The target is a Fido domain-containing protein from Verrucomicrobiota.

Target sequence: MKKVWLSEIPWSVVVETNRLLCAPKGAFHGPTSDGFETTKQLWNKRYTSEMELNQAIQLCRECHRLAPFCNFNGNTFVAIIRTIIGNLDLSPDLSVALRSLAGHIVAGISTPEEEKQLLELIDRHIPTRHD

Starting minibinder sequence: MGKVDMTREEKKKSAKLQINVLIFMVEDKEPVDDLKHVLDVVVEYLSDKIFPFADKIKKLVKKAKKAKSDEEYLKTLKKIIKELKKLKKKISAS

All structures here are computed, and the effects on binding are estimates drawn from them that no experiment has tested.

The first step applies M1D+K16R to the starting binder, and the modelled interaction gets much weaker. M1, in the binder's N-terminal loop, lies against target V15, H29, G30, P31, F36 and F69. Aspartate keeps none of these contacts, plausibly because a short, charged side chain is a poor partner for a largely nonpolar patch. Position 16, in helix 1, only grazes target E8 as either lysine or arginine. M1D is therefore the likelier cause, and the starting design remains the baseline.

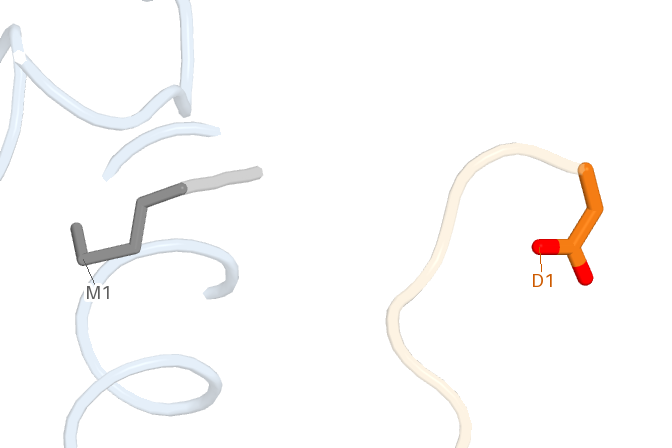
M1D is shown with the old binder laid onto the new pose and no target residue near enough to draw; in close-ups, old side chains are gray, new ones orange and target residues blue. Here and below, any dashes link polar atoms that lie close in one sampled model; the text counts only contacts that most of the models share.

With F24Y+E44V, the predicted effect is positive. F24, in helix 1, rests against target R82, T83, G86 and R99. Tyrosine keeps that packing and adds hydrogen bonds to the backbone of G86 and N87 and to the N87 side chain. In helix 2, E44 has no lasting contact, and valine just reaches target L20. Elsewhere, binder K13 gains a salt bridge to target E8. A ring that both packs and hydrogen bonds is an attractive explanation, although the mutations are not tested separately. Both enter the baseline.

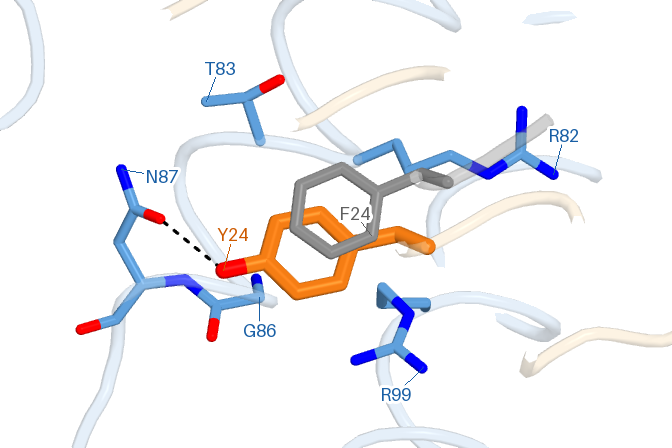
F24Y is shown with target R82, T83, G86, N87 and R99.

E10R+V41P is expected to reduce affinity sharply. In the baseline, E10 in helix 1 hydrogen bonds to target S12, and V41 in helix 2 sits against target L20 and L21. The variant has no reliable bound structure, so its contacts cannot be read. Either mutation could be responsible: arginine replaces a hydrogen bond acceptor with a longer donor of opposite charge, and proline lacks the backbone NH that a helix needs.

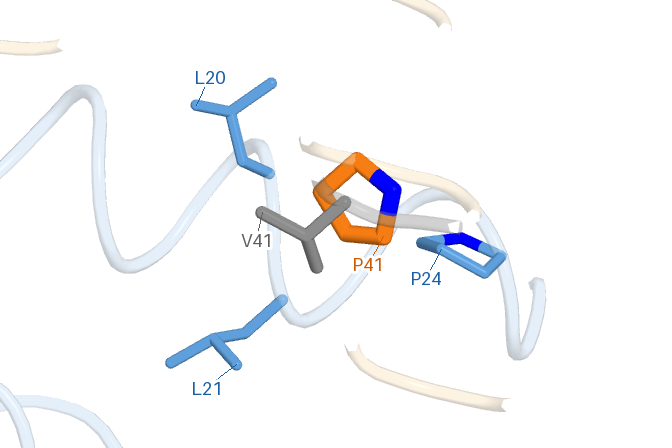
V41P is shown with target L20, L21 and P24, with the variant laid onto the earlier design's pose.

The next step, M25A+D40W, ranks worse than the baseline. M25 in helix 1 leans on target R82, a contact that alanine is too short to keep. Binder Y24 and E30 also lose their packing with R82. In helix 2, tryptophan at position 40 touches target P24 just as aspartate does, so the extra bulk finds no new partner. Reduced packing around R82 may explain the result, and neither mutation is kept.

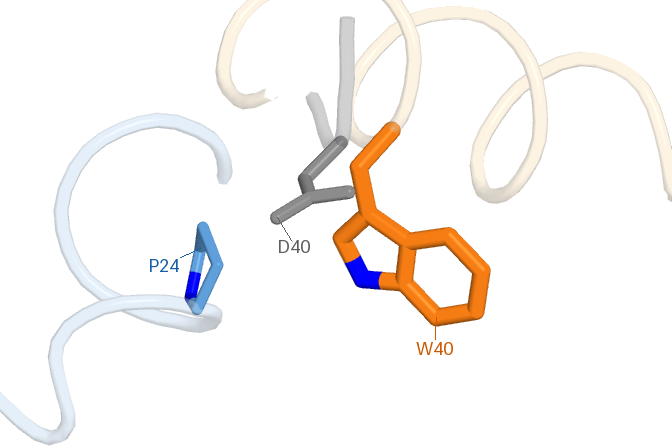
D40W is shown with target P24.

H37G+T76V is expected to give a stronger binder. H37, in helix 2, hydrogen bonds to the backbone of target L21 and contacts L21, P24, K25 and F72, whereas glycine only brushes P24. Position 76, in helix 4, has no stable target contact before or after. Elsewhere, binder L17 gains packing with target V13 and T83, and binder M6 with target S12, while the salt bridge from binder K13 is lost.

The local contacts do not explain the gain. Removing the histidine may let the binder settle differently, or V76 may help its fold. The baseline now carries F24Y+E44V+H37G+T76V.

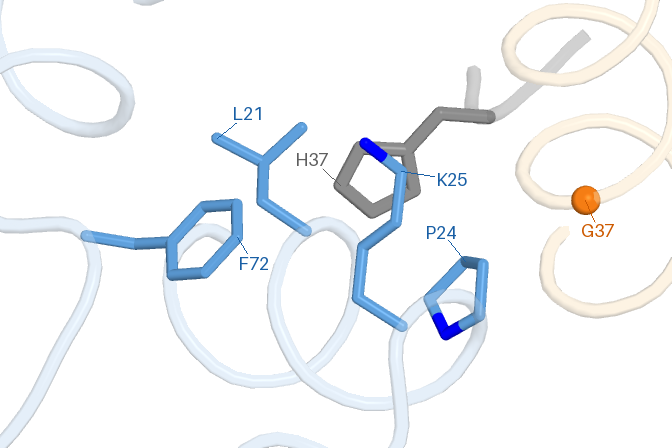
H37G is shown with target L21, P24, K25 and F72.

Under G37H+L46F, the modelled interaction becomes far weaker. The restored histidine meets only target P24, and position 46 in helix 2 makes no steady target contact as leucine or phenylalanine. Binder L17 loses its recently gained packing with target V13 and T83. The histidine may shift how the binder sits, or the larger F46 may disturb the binder itself, and this step cannot distinguish the two.

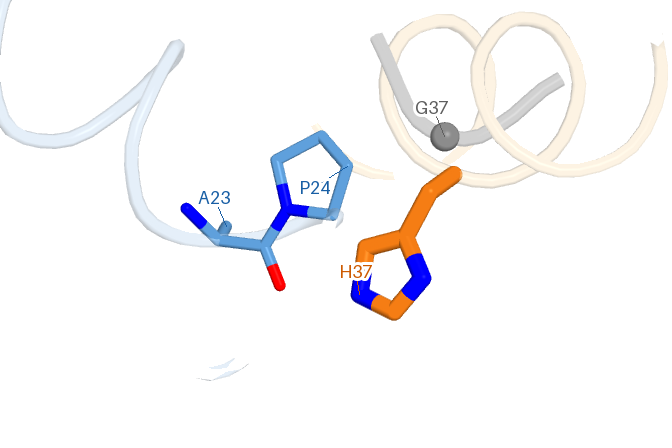
G37H is shown with target A23 and P24.

For G2D+G37H, the predicted effect is negative. Position 2, in the N-terminal loop, has no persistent target contact with either residue. This time H37 recovers its hydrogen bond to the backbone of target L21 and its packing with L21, P24, K25 and F72. Meanwhile, binder M1 loses target V15, and binder L17 loses target V13. Histidine has now returned with two different partners and fared worse both times, which suggests that its local contacts come at a cost elsewhere. G37 stays.

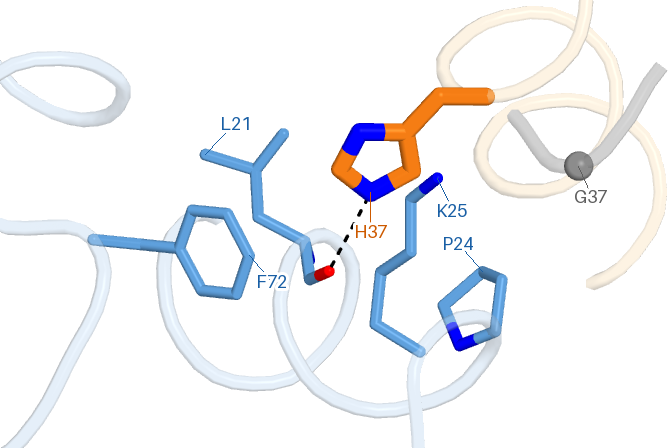
G37H is shown with target L21, P24, K25 and F72.

V4I+V32I ranks about level with the baseline. In the N-terminal loop, isoleucine at position 4 reaches target S12 and V15, where valine has no steady contact. Position 32, in helix 2, stays out of the interface. The added contact brings no evident benefit, perhaps because a flexible loop gives up freedom to make it, and the baseline is unchanged.

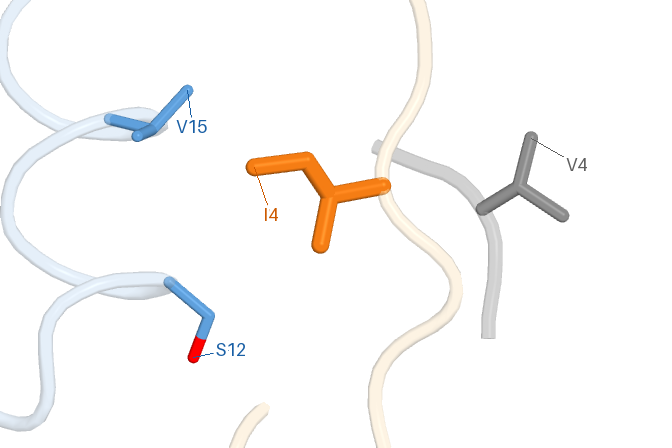
V4I is shown with target S12 and V15.

V41S+V42I is expected to make a much weaker binder. In the baseline, V41 covers target L20 and P24, while its helix 2 neighbor V42 only skims L20. The variant cannot be placed on the target with confidence. Serine would put a polar hydroxyl against nonpolar side chains, a plausible penalty, though crowding by the larger I42 could also contribute.

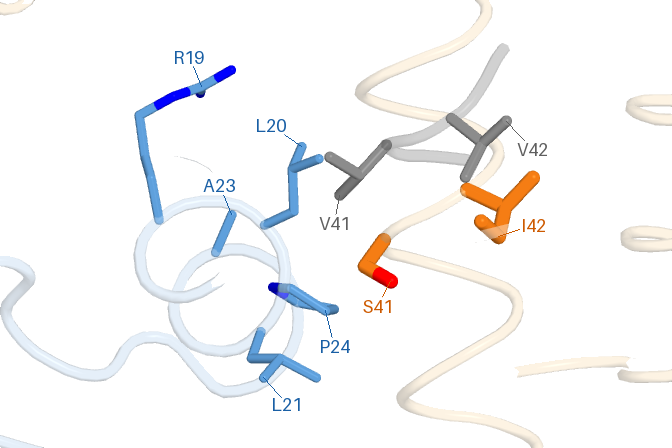
V41S+V42I is shown with target R19, L20, L21, A23 and P24.

The predicted effect of E10R+V38M is strongly negative. E10 normally hydrogen bonds to target S12, and V38 in helix 2 presses against target L20. No dependable complex emerges for the variant. Methionine is still nonpolar, but it may be too long for the space beside L20. E10R has now appeared in two designs with this result, which casts suspicion on the arginine without isolating it.

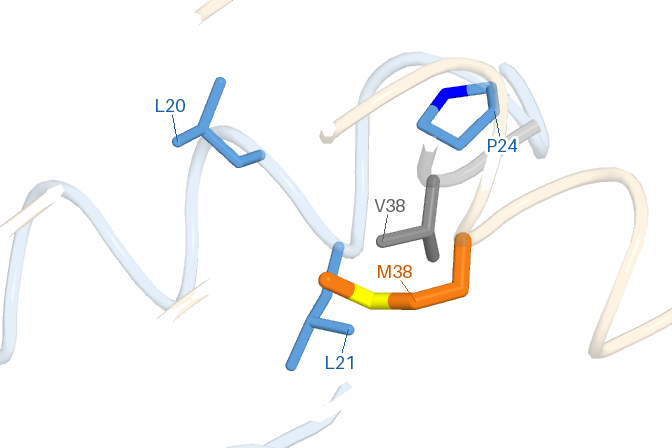
V38M is shown with target L20, L21 and P24.

Y24N+V41I is expected to reduce affinity. Asparagine at position 24 hydrogen bonds to the backbone of target R82, but gives up the tyrosine's packing with T83, G86 and R99 and its hydrogen bonds to G86 and N87. I41 keeps target L20 and P24 and adds A23. Since position 41 loses no contact, the missing ring is the more likely cause, and a small polar side chain seems an inadequate substitute for it.

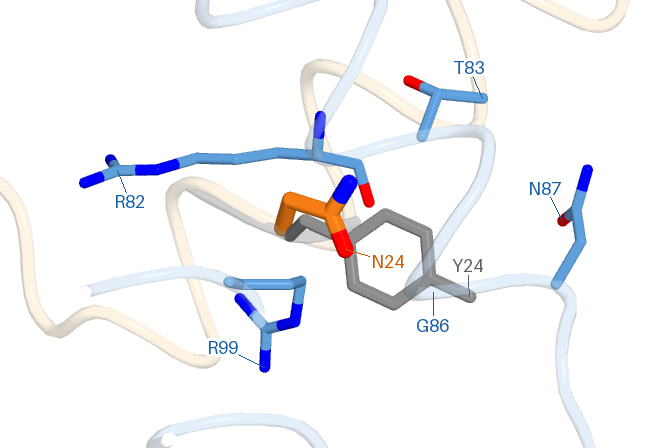
Y24N is shown with target R82, T83, G86, N87 and R99.

With E10D+G37R, the design ranks far worse. Aspartate preserves the hydrogen bond to target S12, and arginine at position 37 packs against target P24. However, binder V38 loses target L20, and binder V21 loses target A79. As with histidine, a large side chain at 37 may hinder packing elsewhere. The shorter D10 might also need the binder to shift to reach S12.

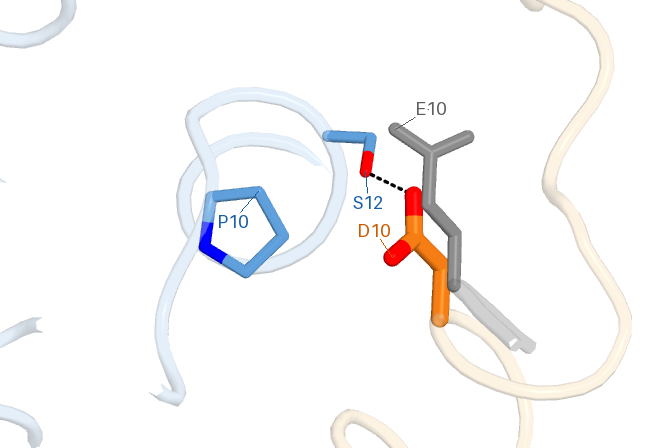
E10D is shown with target P10 and S12.

The modelled interaction also weakens greatly with E30S+Y45H. E30, in the loop between helices 1 and 2, lightly touches target R82, and Y45 in helix 2 lightly touches target E16 and R19. Neither replacement keeps these contacts. Binder V21 also loses target A79, and binder Y24 trades target T83 for R82. Such small changes do not readily account for so large a drop. Lost charge attraction to R82, or lost support from the tyrosine ring, may play a part.

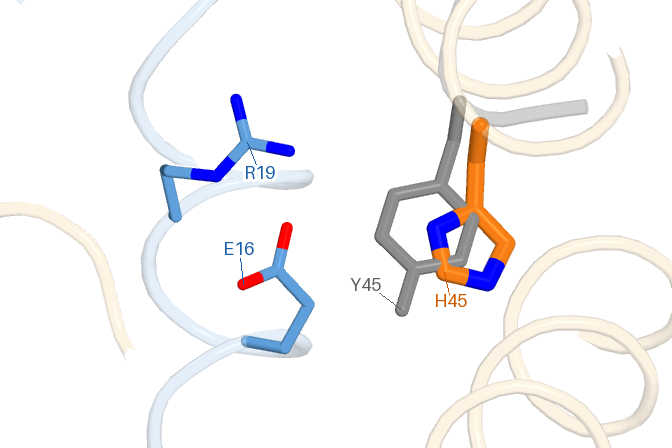
Y45H is shown with target E16 and R19.

N20E+Y24R is expected to reduce affinity severely. In the baseline, both of these helix 1 residues lie against target T83, with Y24 extending to G86, N87 and R99. The variant's position on the target is too uncertain for contacts to be assigned. Arginine removes the ring and would bring positive charge near target R82 and R99, while glutamate could leave a charge partly buried against T83. Both are plausible liabilities.

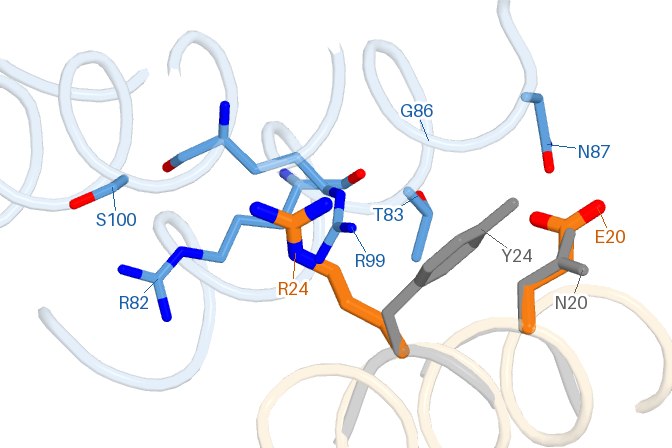
N20E+Y24R is shown with target R82, T83, G86, N87, R99 and S100, with the variant laid onto the earlier design's pose.

For M6L+V41A, the predicted effect is roughly neutral. Leucine at loop position 6 keeps the methionine's contact with target E16 but loses S12. Alanine at 41 retains only a light touch on target L20 and P24. Full packing at 41 thus appears dispensable in this pairing. Alanine is nonpolar and favors helices, which may be why it is tolerated when the designs with serine or proline are not. The baseline keeps M6 and V41.

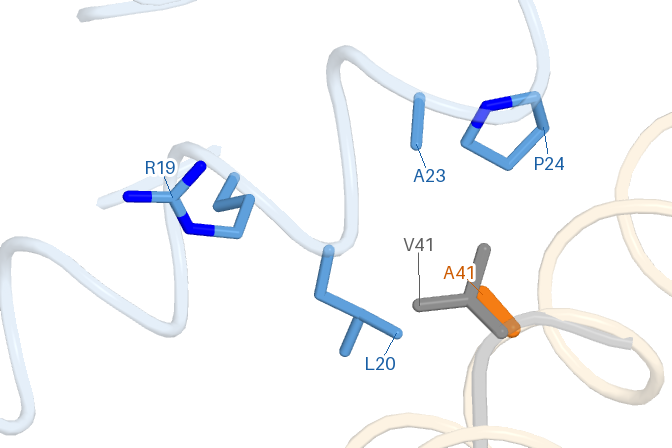
V41A is shown with target R19, L20, A23 and P24.

E10D+S14Y ranks much worse than the baseline. D10 again keeps the hydrogen bond to target S12. In helix 1, S14 touches target V13, and tyrosine adds packing with target E16 and a hydrogen bond to its backbone. Yet binder L17 loses target T83, binder V21 loses A79, and binder M6 loses S12. The large ring may displace helix 1, but E10D is now common to two large drops and could share the blame.

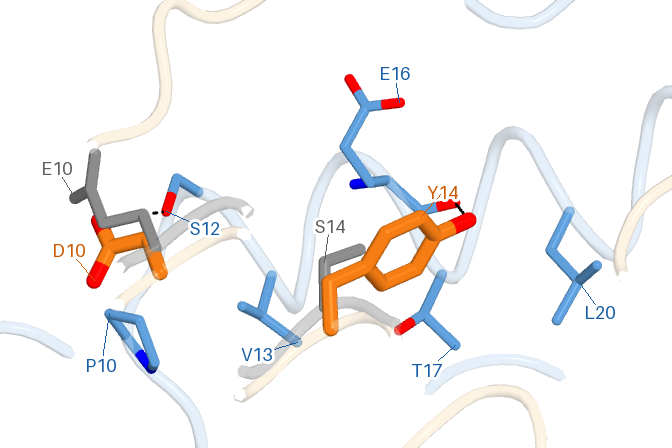
E10D+S14Y is shown with target P10, S12, V13, E16, T17 and L20.

M1L+L17R is expected to be a far weaker binder. The baseline's M1 fills the patch around target F36 and F69, and L17 in helix 1 nestles against target I9, V13 and T83. The variant yields no trustworthy binding arrangement. Leucine at 1 preserves nonpolar character, though with a different shape. Arginine at 17 would drive a charge into a mostly nonpolar site, making it the stronger suspect.

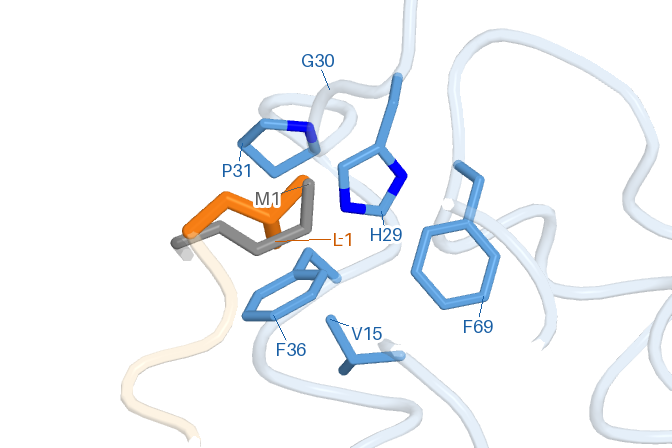
M1L is shown with target V15, H29, G30, P31, F36 and F69.

With L17R+N20P, the predicted effect is again strongly negative. Both original residues contact target T83, and L17 also reaches I9 and V13. How the variant would bind is unresolved. The result fits the idea that position 17 needs a nonpolar side chain, but proline within helix 1 could be damaging enough by itself. Neither mutation is carried forward.

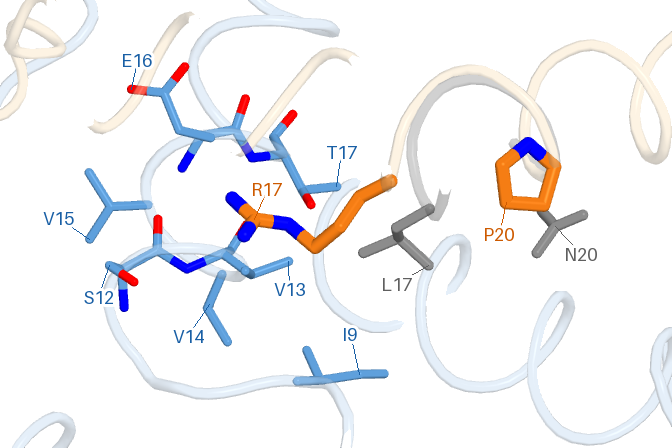
L17R+N20P is shown with target I9, S12, V13, V14, V15, E16 and T17, with the variant laid onto the earlier design's pose.

The best design overall carries F24Y+E44V+H37G+T76V. It ranks better than the starting binder, and its interface is predicted with confidence.

Final sequence: MGKVDMTREEKKKSAKLQINVLIYMVEDKEPVDDLKGVLDVVVVYLSDKIFPFADKIKKLVKKAKKAKSDEEYLKVLKKIIKELKKLKKKISAS

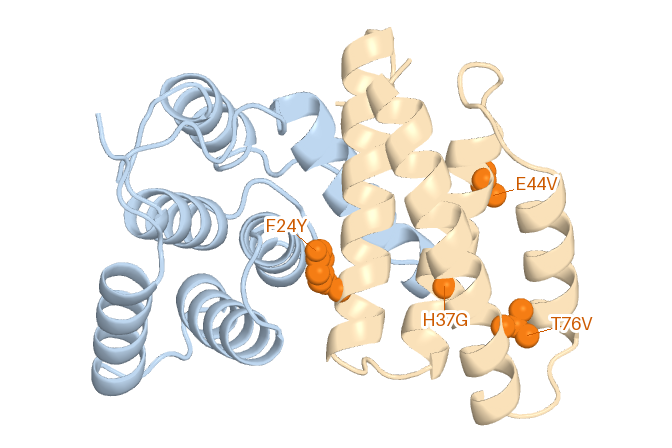
The whole final complex is shown with the target in pale blue, the binder in pale orange and the side chains that differ from the start as orange spheres.

The predictions favor a binder that covers this target's nonpolar patches with side chains of fitting size, though paired mutations make each individual preference an inference. Binder M1 suits the patch around target V15, P31, F36 and F69, and L17 suits target I9, V13 and T83. Binder V21, V38 and V41 gather around target L20, with alanine also tolerated at 41. At position 24, the preferred residue is tyrosine, whose ring packs while its hydroxyl can hydrogen bond near target G86 and N87.

Among the polar contacts, the favored design keeps E10 for target S12, as every design with aspartate or arginine there ranks much worse. It also pairs binder E27 and D28 with target R99, and binder D34 with target K25, although these salt bridges are never mutated. Small residues appear preferable at binder positions 14 and 37, and E30 and Y45 seem worth retaining despite their light contacts.

The predictions argue against charges at binder positions 1 and 17, serine at 41, loss of the ring at 24 and proline within the contacting helices. They also caution against adding bulk merely to gain contacts, since new local packing often accompanies losses elsewhere in the interface.